Nanobody edits against a TonB C-terminal domain protein

The target is a TonB C-terminal domain-containing protein from the Telluria group.

Target sequence: MKQLCTAAVLATLTACAHAGSSEPAQRPVVEFSSCAKPAWPQQDLAAGHTGTVTLAFTVDEHGAVKDSSIVKSSGHPALDEAARSGIAKCRFKNGPGETTLQYVWIQEHGK

Starting nanobody, numbered sequentially along the chain: EVQLVESGGGLVKPGGSLRLSCAASGFTFSIYAMAWFRQAPGKEREFVSAINNNGDTDYADSVKGRFTISRDNAKNSLYLQMNSLRAEDTAVYYCARLRGGHATTDPDDFGYWGQGTLVTVSS

Modelled complex:
């Protein structure tokens, strides 16, 4: 069973090749200026809903999101989806690869 | 109560270095994106650098390669290491926390700001 990872020596381009730390991949990094701010779903805003959603993204070599998912819900499905879809439009640096981030929905009064 | 307190500013000669610190309290520091902005006299507040909760960083073009943002979640602290300082880096530097959501470079997306620390780069 342990010999299956040693066979990956033929393809230094595989995930098993990375187990040897031969060439650590840079993980994708959001290009912060490229992101549109997700809009509050109106019903959640009116209801005073808040929370943190954890999102995962798969990014291609051009910096575009290929896949996205909700890893941990904020407790409010509409907030989760608004964050996922909004951030999925961002560009990322250092693709291809996978990354995660948390989006915090908080309602602030005054300052 | 959210509080952000900057420190580490001062007078430094061109080519010198400074390290800014921002002590955060009143919120769960580890889950928020944080940023440094600066404002020179007579100018608009401008983005310097940001770091998200995942440790991803971004920099204004004018500071790339010279400035390094970092965070220490155990100490609720944000840092900016500034090397190879130039006269145009003279400004009040502000620590900021994102209003919500993900990291951006737009100051309108940051709902909490420190009082600032002055950095002066002068012969």
């Amino acid at each position: 069973m342990k010999q299956l990872c040693t066979a990956a020596v033929l393809a230094t381009l595989t995930a098993c090749a990375h187990a040897g730390s031969s060439e650590p991949a840079q993980r994708p990094v959001v290009e912060f200026s490229s992101c549109a701010k997700p809009a509050w779903p109106q019903q959640d805003l009116a209801a005073g809903h808040t929370g943190t959603v954890t999102l995962a993204f798969t990014v291609d070599e051009h910096g575009a999101v290929k896949d996205s998912s909700i890893v941990k819900s904020s407790g409010h499905p509409a907030l989760d989806e608004a964050a996922r879809s909004g951030i999925a439009k961002c560009r990322f640096k250092n693709g291809p690869g996978e990354t995660t981030l948390q989006y915090v929905w908080i309602q602030e009064h005054g300052k | 109560e959210v509080q952000l307190v900057e420190s580490g500013g001062g007078l430094v000669k061109p080519g010198g270095s400074l390290r800014l610190s921002c002590a955060a309290s009143g919120f769960t520091f580890s889950i928020y994106a944080m940023a440094w902005f600066r404002q020179a006299p007579g100018k608009e507040r401008e983005f310097v650098s940001a770091i998200n909760n995942n440790g991803d960083t971004d920099y204004a073009d004018s500071v790339k390669g010279r400035f390094t943002i970092s965070r220490d979640n155990a100490k609720n602290s944000l840092y900016l290491q500034m090397n190879s300082l130039r006269a145009e880096d003279t400004a009040v530097y502000y620590c900021a926390r994102l209003r919500g959501g993900h990291a951006t470079t737009d100051p309108d997306d940051f709902g909490y700001w420190g009082q600032g620390t002055l950095v002066t780069v002068s012969s």

All structures and binding outcomes here are computed rather than measured.

Is I31L bad news for binding? No, the prediction is neutral. Ile31, in the binder's CDR1 loop, rests against target Val104, while leucine only grazes it. That snug contact seems to matter little, and the starting design stays.

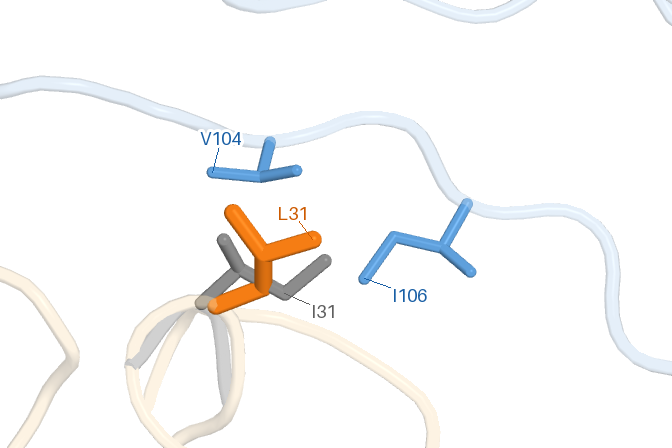
I31L near target Val104 and Ile106, with the old binder laid onto the new pose, the old side chain gray, the new one orange and target residues blue. Only one of the repeated predictions is pictured each time, with dashes for its possible hydrogen bonds; some don't hold up in repeat predictions, and the text doesn't count them.

Compared with the best design so far, does G101D improve binding? No, predicted binding declines sharply. Gly101 in CDR3 makes a backbone-to-backbone hydrogen bond with target Val104, and the aspartate variant cannot be placed reliably. Such a close approach may leave no room for a charged side chain.

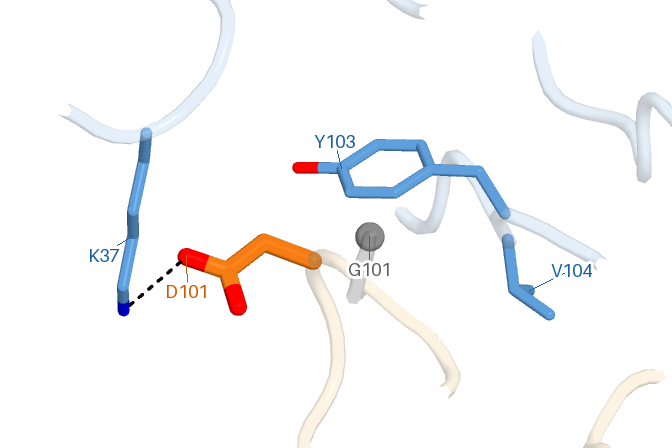
G101D with target Lys37, Tyr103 and Val104.

Does A103T help or hurt? It hurts predicted binding. Ala103 in CDR3 lies against target Phe32. Threonine is branched and more polar, so it may fit that ring poorly, though its pose is too uncertain to tell.

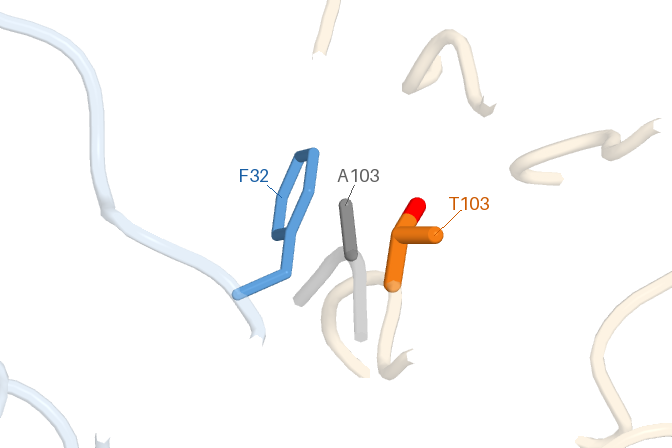
A103T beside target Phe32.

Does N52L spell trouble? No, modelled binding is about the same. Both side chains at this CDR2 position lean on target Phe32, which suggests that the amide is dispensable. Binder Tyr112 gains a hydrogen bond to target Glu108, but the edit is not kept.

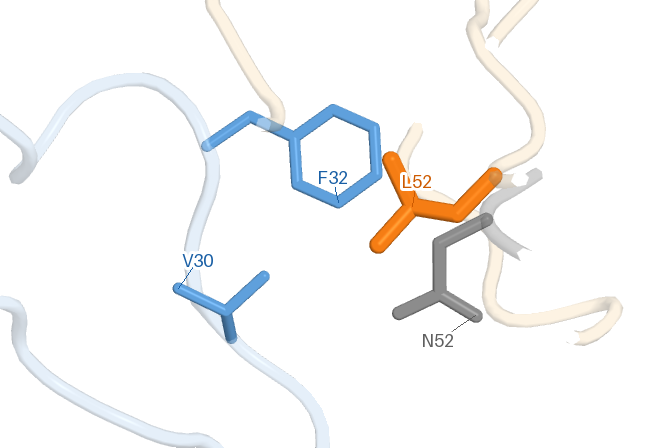
N52L with target Val30 and Phe32.

Does the D58E version bind better than the best design so far? Yes, predicted binding improves, and the edit is carried forward. Either acid at this CDR2 position touches target Phe32 and hydrogen-bonds to its backbone, but glutamate gives up a salt bridge to target Lys93. Elsewhere, binder Asp56 and His102 gain contact with target Val30 and Leu101 respectively, and binder Tyr112 hydrogen-bonds to target Glu108. The longer side chain may let the loops settle more favorably.

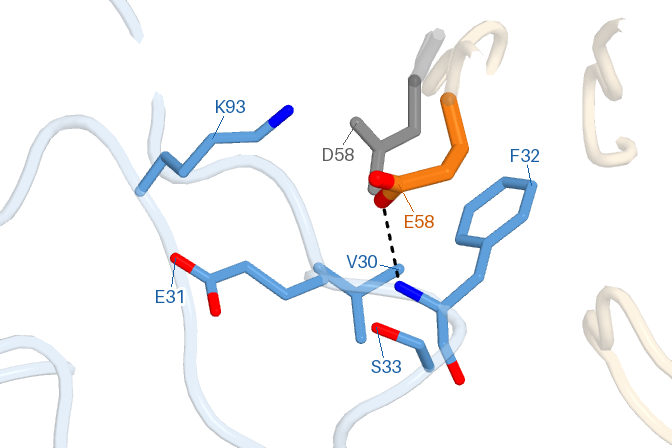
D58E with target Val30, Glu31, Phe32, Ser33 and Lys93.

Is T57R a help or a hindrance? Neither, by prediction. Thr57 in CDR2 only brushes target Val29, Phe32 and Lys93, and arginine brushes just Phe32. The new charge appears to find no partner, and threonine stays.

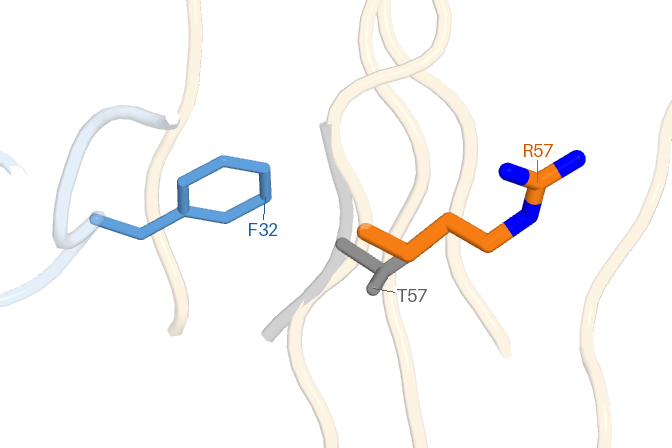
T57R near target Phe32.

Is H102M bad for binding? No, computed binding holds steady. At this CDR3 position, both residues nestle against target Val30, Ile87, Leu101 and Tyr103. Covering that largely hydrophobic patch probably matters more than having a ring. Histidine is retained.

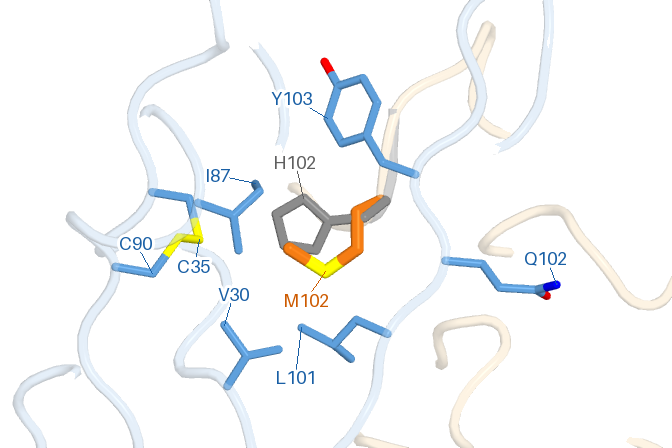
H102M among target residues including Val30, Ile87, Leu101 and Tyr103.

Does N54L improve on the best design so far? No, predicted binding declines. Asn54 in CDR2 has a backbone hydrogen bond to target Arg27 and also bonds to target Thr99 and the backbone of Thr100. Leucine, with no polar tip, merely rests on Arg27. Binder Asn53 gains a hydrogen bond to target Gln102, while binder Asp56 loses contact with target Val30. The losses seem to outweigh the gain.

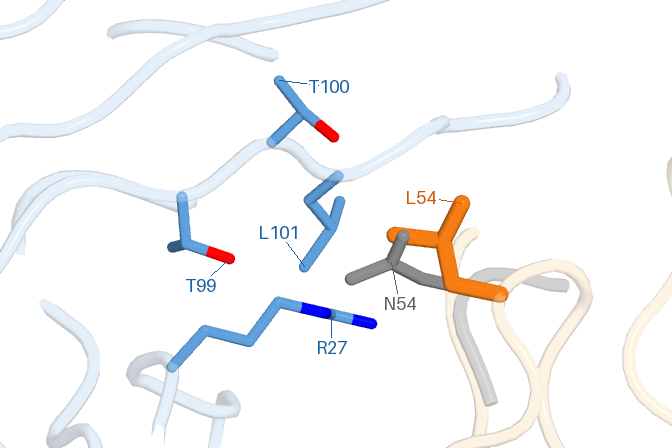
N54L with target Arg27, Thr99, Thr100 and Leu101.

Does Y32E help or hurt? It hurts badly in the prediction. The binder's Tyr32, in CDR1, sits against target Val104, and the glutamate variant yields no trustworthy pose. A likely cause is the exchange of an aromatic ring for a charge beside a nonpolar surface.

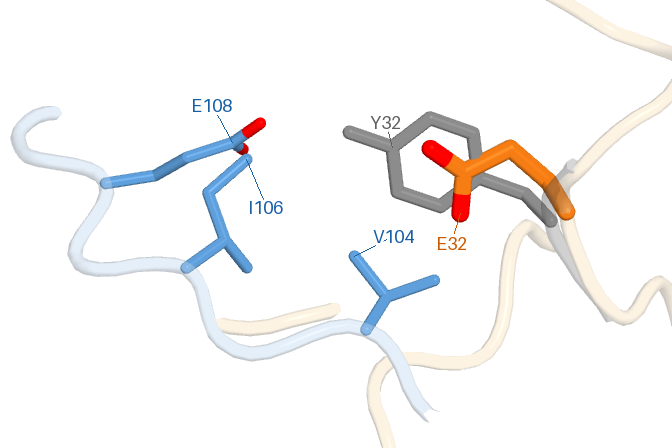
Y32E laid onto the earlier design's pose, with target Val104, Ile106 and Glu108.

Is N53Y bad news? Yes, modelled binding suffers greatly. Asn53 in CDR2 makes only glancing contact with target Gln102 and Val104, yet with tyrosine no convincing complex emerges. Those light contacts do not explain the drop, though the large ring may crowd the target's strand.

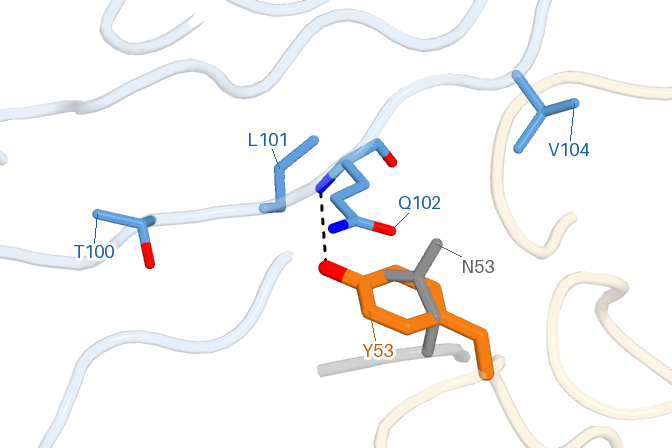
N53Y with target Thr100, Leu101, Gln102 and Val104.

Set against the best design so far, does Y32F bind better? Yes, predicted binding rises, and the edit is kept alongside D58E. The binder's new Phe32 preserves tyrosine's contact with target Val104 and adds target Ile106. Binder Arg99 also gains a hydrogen bond to the backbone of target Lys111. Together with the Y32E round, this suggests that the patch prefers a wholly nonpolar ring.

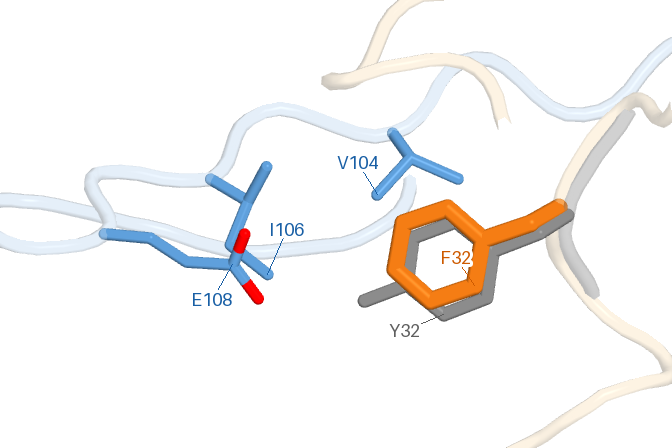
Y32F with target Val104, Ile106 and Glu108.

Does N54Y help or hinder? It hinders computed binding. Tyrosine lies against target Arg27, Leu101 and Gln102 but forfeits asparagine's hydrogen bonds to target Thr99 and Thr100. Binder Ile31 and Asp56 lose contact with target Val104 and Phe32 respectively, and binder Asn53 loses its bond to the backbone of target Gln102. As with leucine, bulk seems a poor substitute for well-placed hydrogen bonds.

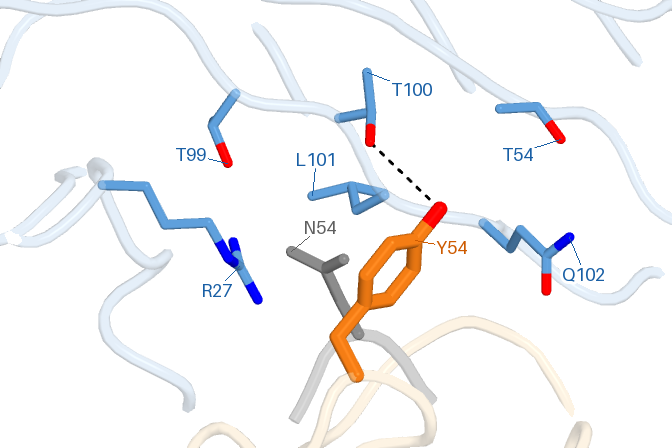
N54Y among target residues including Arg27, Thr99, Thr100, Leu101 and Gln102.

Does T104S cost any binding? No, binding is predicted to rise, and the edit joins the best design so far. Threonine and serine at this CDR3 position both only skim target Phe32, so the contacts leave the gain unexplained.

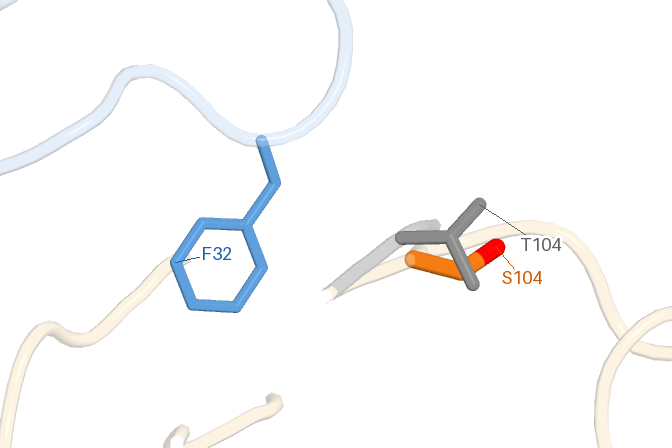
T104S near target Phe32.

Does the D56I version outdo the best design so far? No, predicted binding falls steeply. Asp56 in CDR2 forms a salt bridge with target Arg27, hydrogen-bonds to the backbone of target Val30, and touches Val29, Val30 and Phe32 on the same loop. Isoleucine keeps only the Val29 and Phe32 contacts. Binder Ile31 and Asn53 also lose their hold on target Val104 and Gln102 respectively. The carboxylate appears to be an anchor that hydrophobic contact cannot replace.

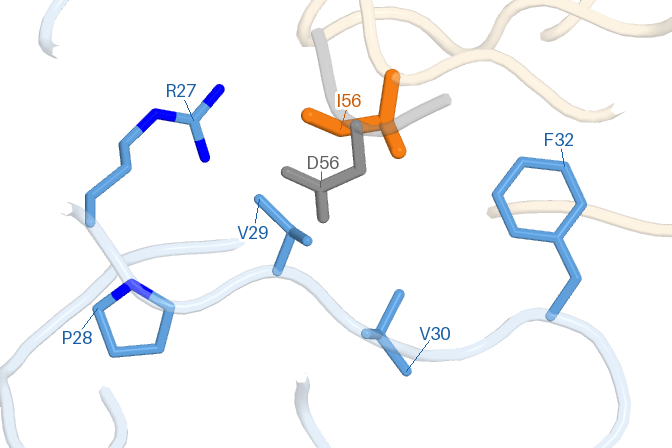
D56I with target Arg27, Pro28, Val29, Val30 and Phe32.

Does D56P help or hurt? It hurts severely in the prediction, leaving no dependable pose. Like isoleucine, proline cannot reproduce aspartate's salt bridge to target Arg27 or its side-chain hydrogen bonding. That shared lack is the likeliest cause, and proline may also distort the loop.

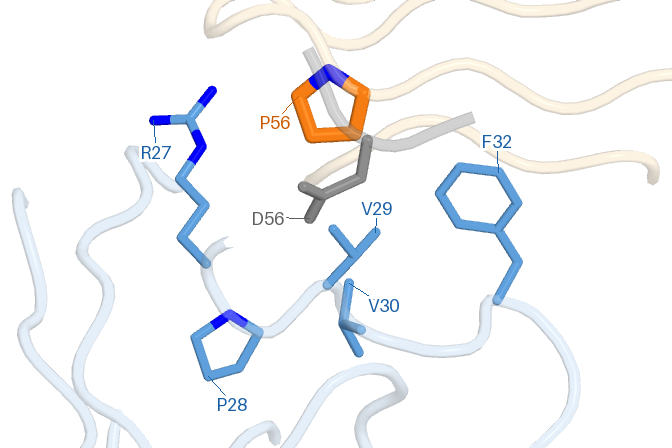
D56P with the target stretch from Arg27 to Val30, and target Phe32.

Is I51V bad news for binding? No, it is expected to make little difference. Both residues at this CDR2 position scarcely reach target Phe32, so the shorter side chain probably has little contact to lose. Isoleucine stays.

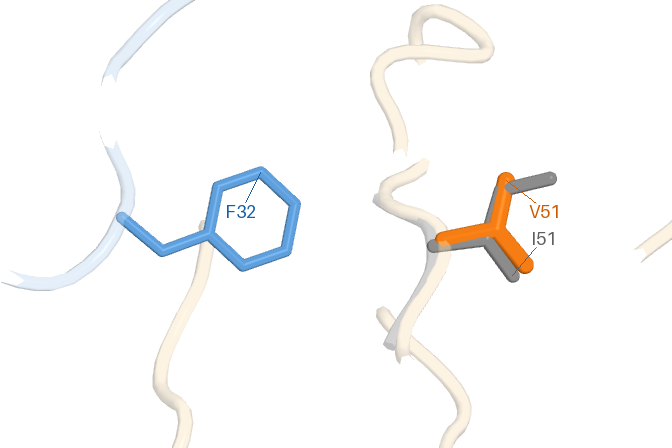
I51V near target Phe32.

The best design overall carries Y32F, D58E and T104S. It is predicted to bind far better than the start, and its interface is modelled with confidence.

Final sequence: EVQLVESGGGLVKPGGSLRLSCAASGFTFSIFAMAWFRQAPGKEREFVSAINNNGDTEYADSVKGRFTISRDNAKNSLYLQMNSLRAEDTAVYYCARLRGGHASTDPDDFGYWGQGTLVTVSS

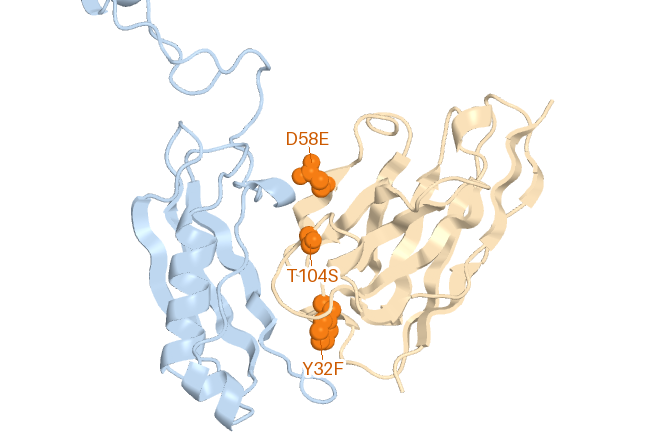
The whole final complex, with the target pale blue, the binder pale orange and the side chains that differ from the start as orange spheres.

So what does this target want from a binder? The predictions favor polar anchors in CDR2: Asp56 for target Arg27 and the Val30 backbone, Asn54 for target Thr99 and Thr100, and the longer acid Glu58 for the backbone of target Phe32. Binder Ala50, Asn52, Ala103 and Thr105 gather around that same target residue.

Along the target's strand, they favor binder Phe32 against target Val104 and Ile106, binder Gly101 for backbone pairing, and histidine or methionine at binder position 102 for the hydrophobic patch. Serine is preferred to threonine at binder position 104. Binder Arg97 and Asp109 form salt bridges with target Glu108 and Lys37, though no round tests them.

In the binder, the predictions argue against an acid at 32 or 101, tyrosine at 53, threonine at 103, and trading the hydrogen bonds at 54 or 56 for bulky or nonpolar side chains.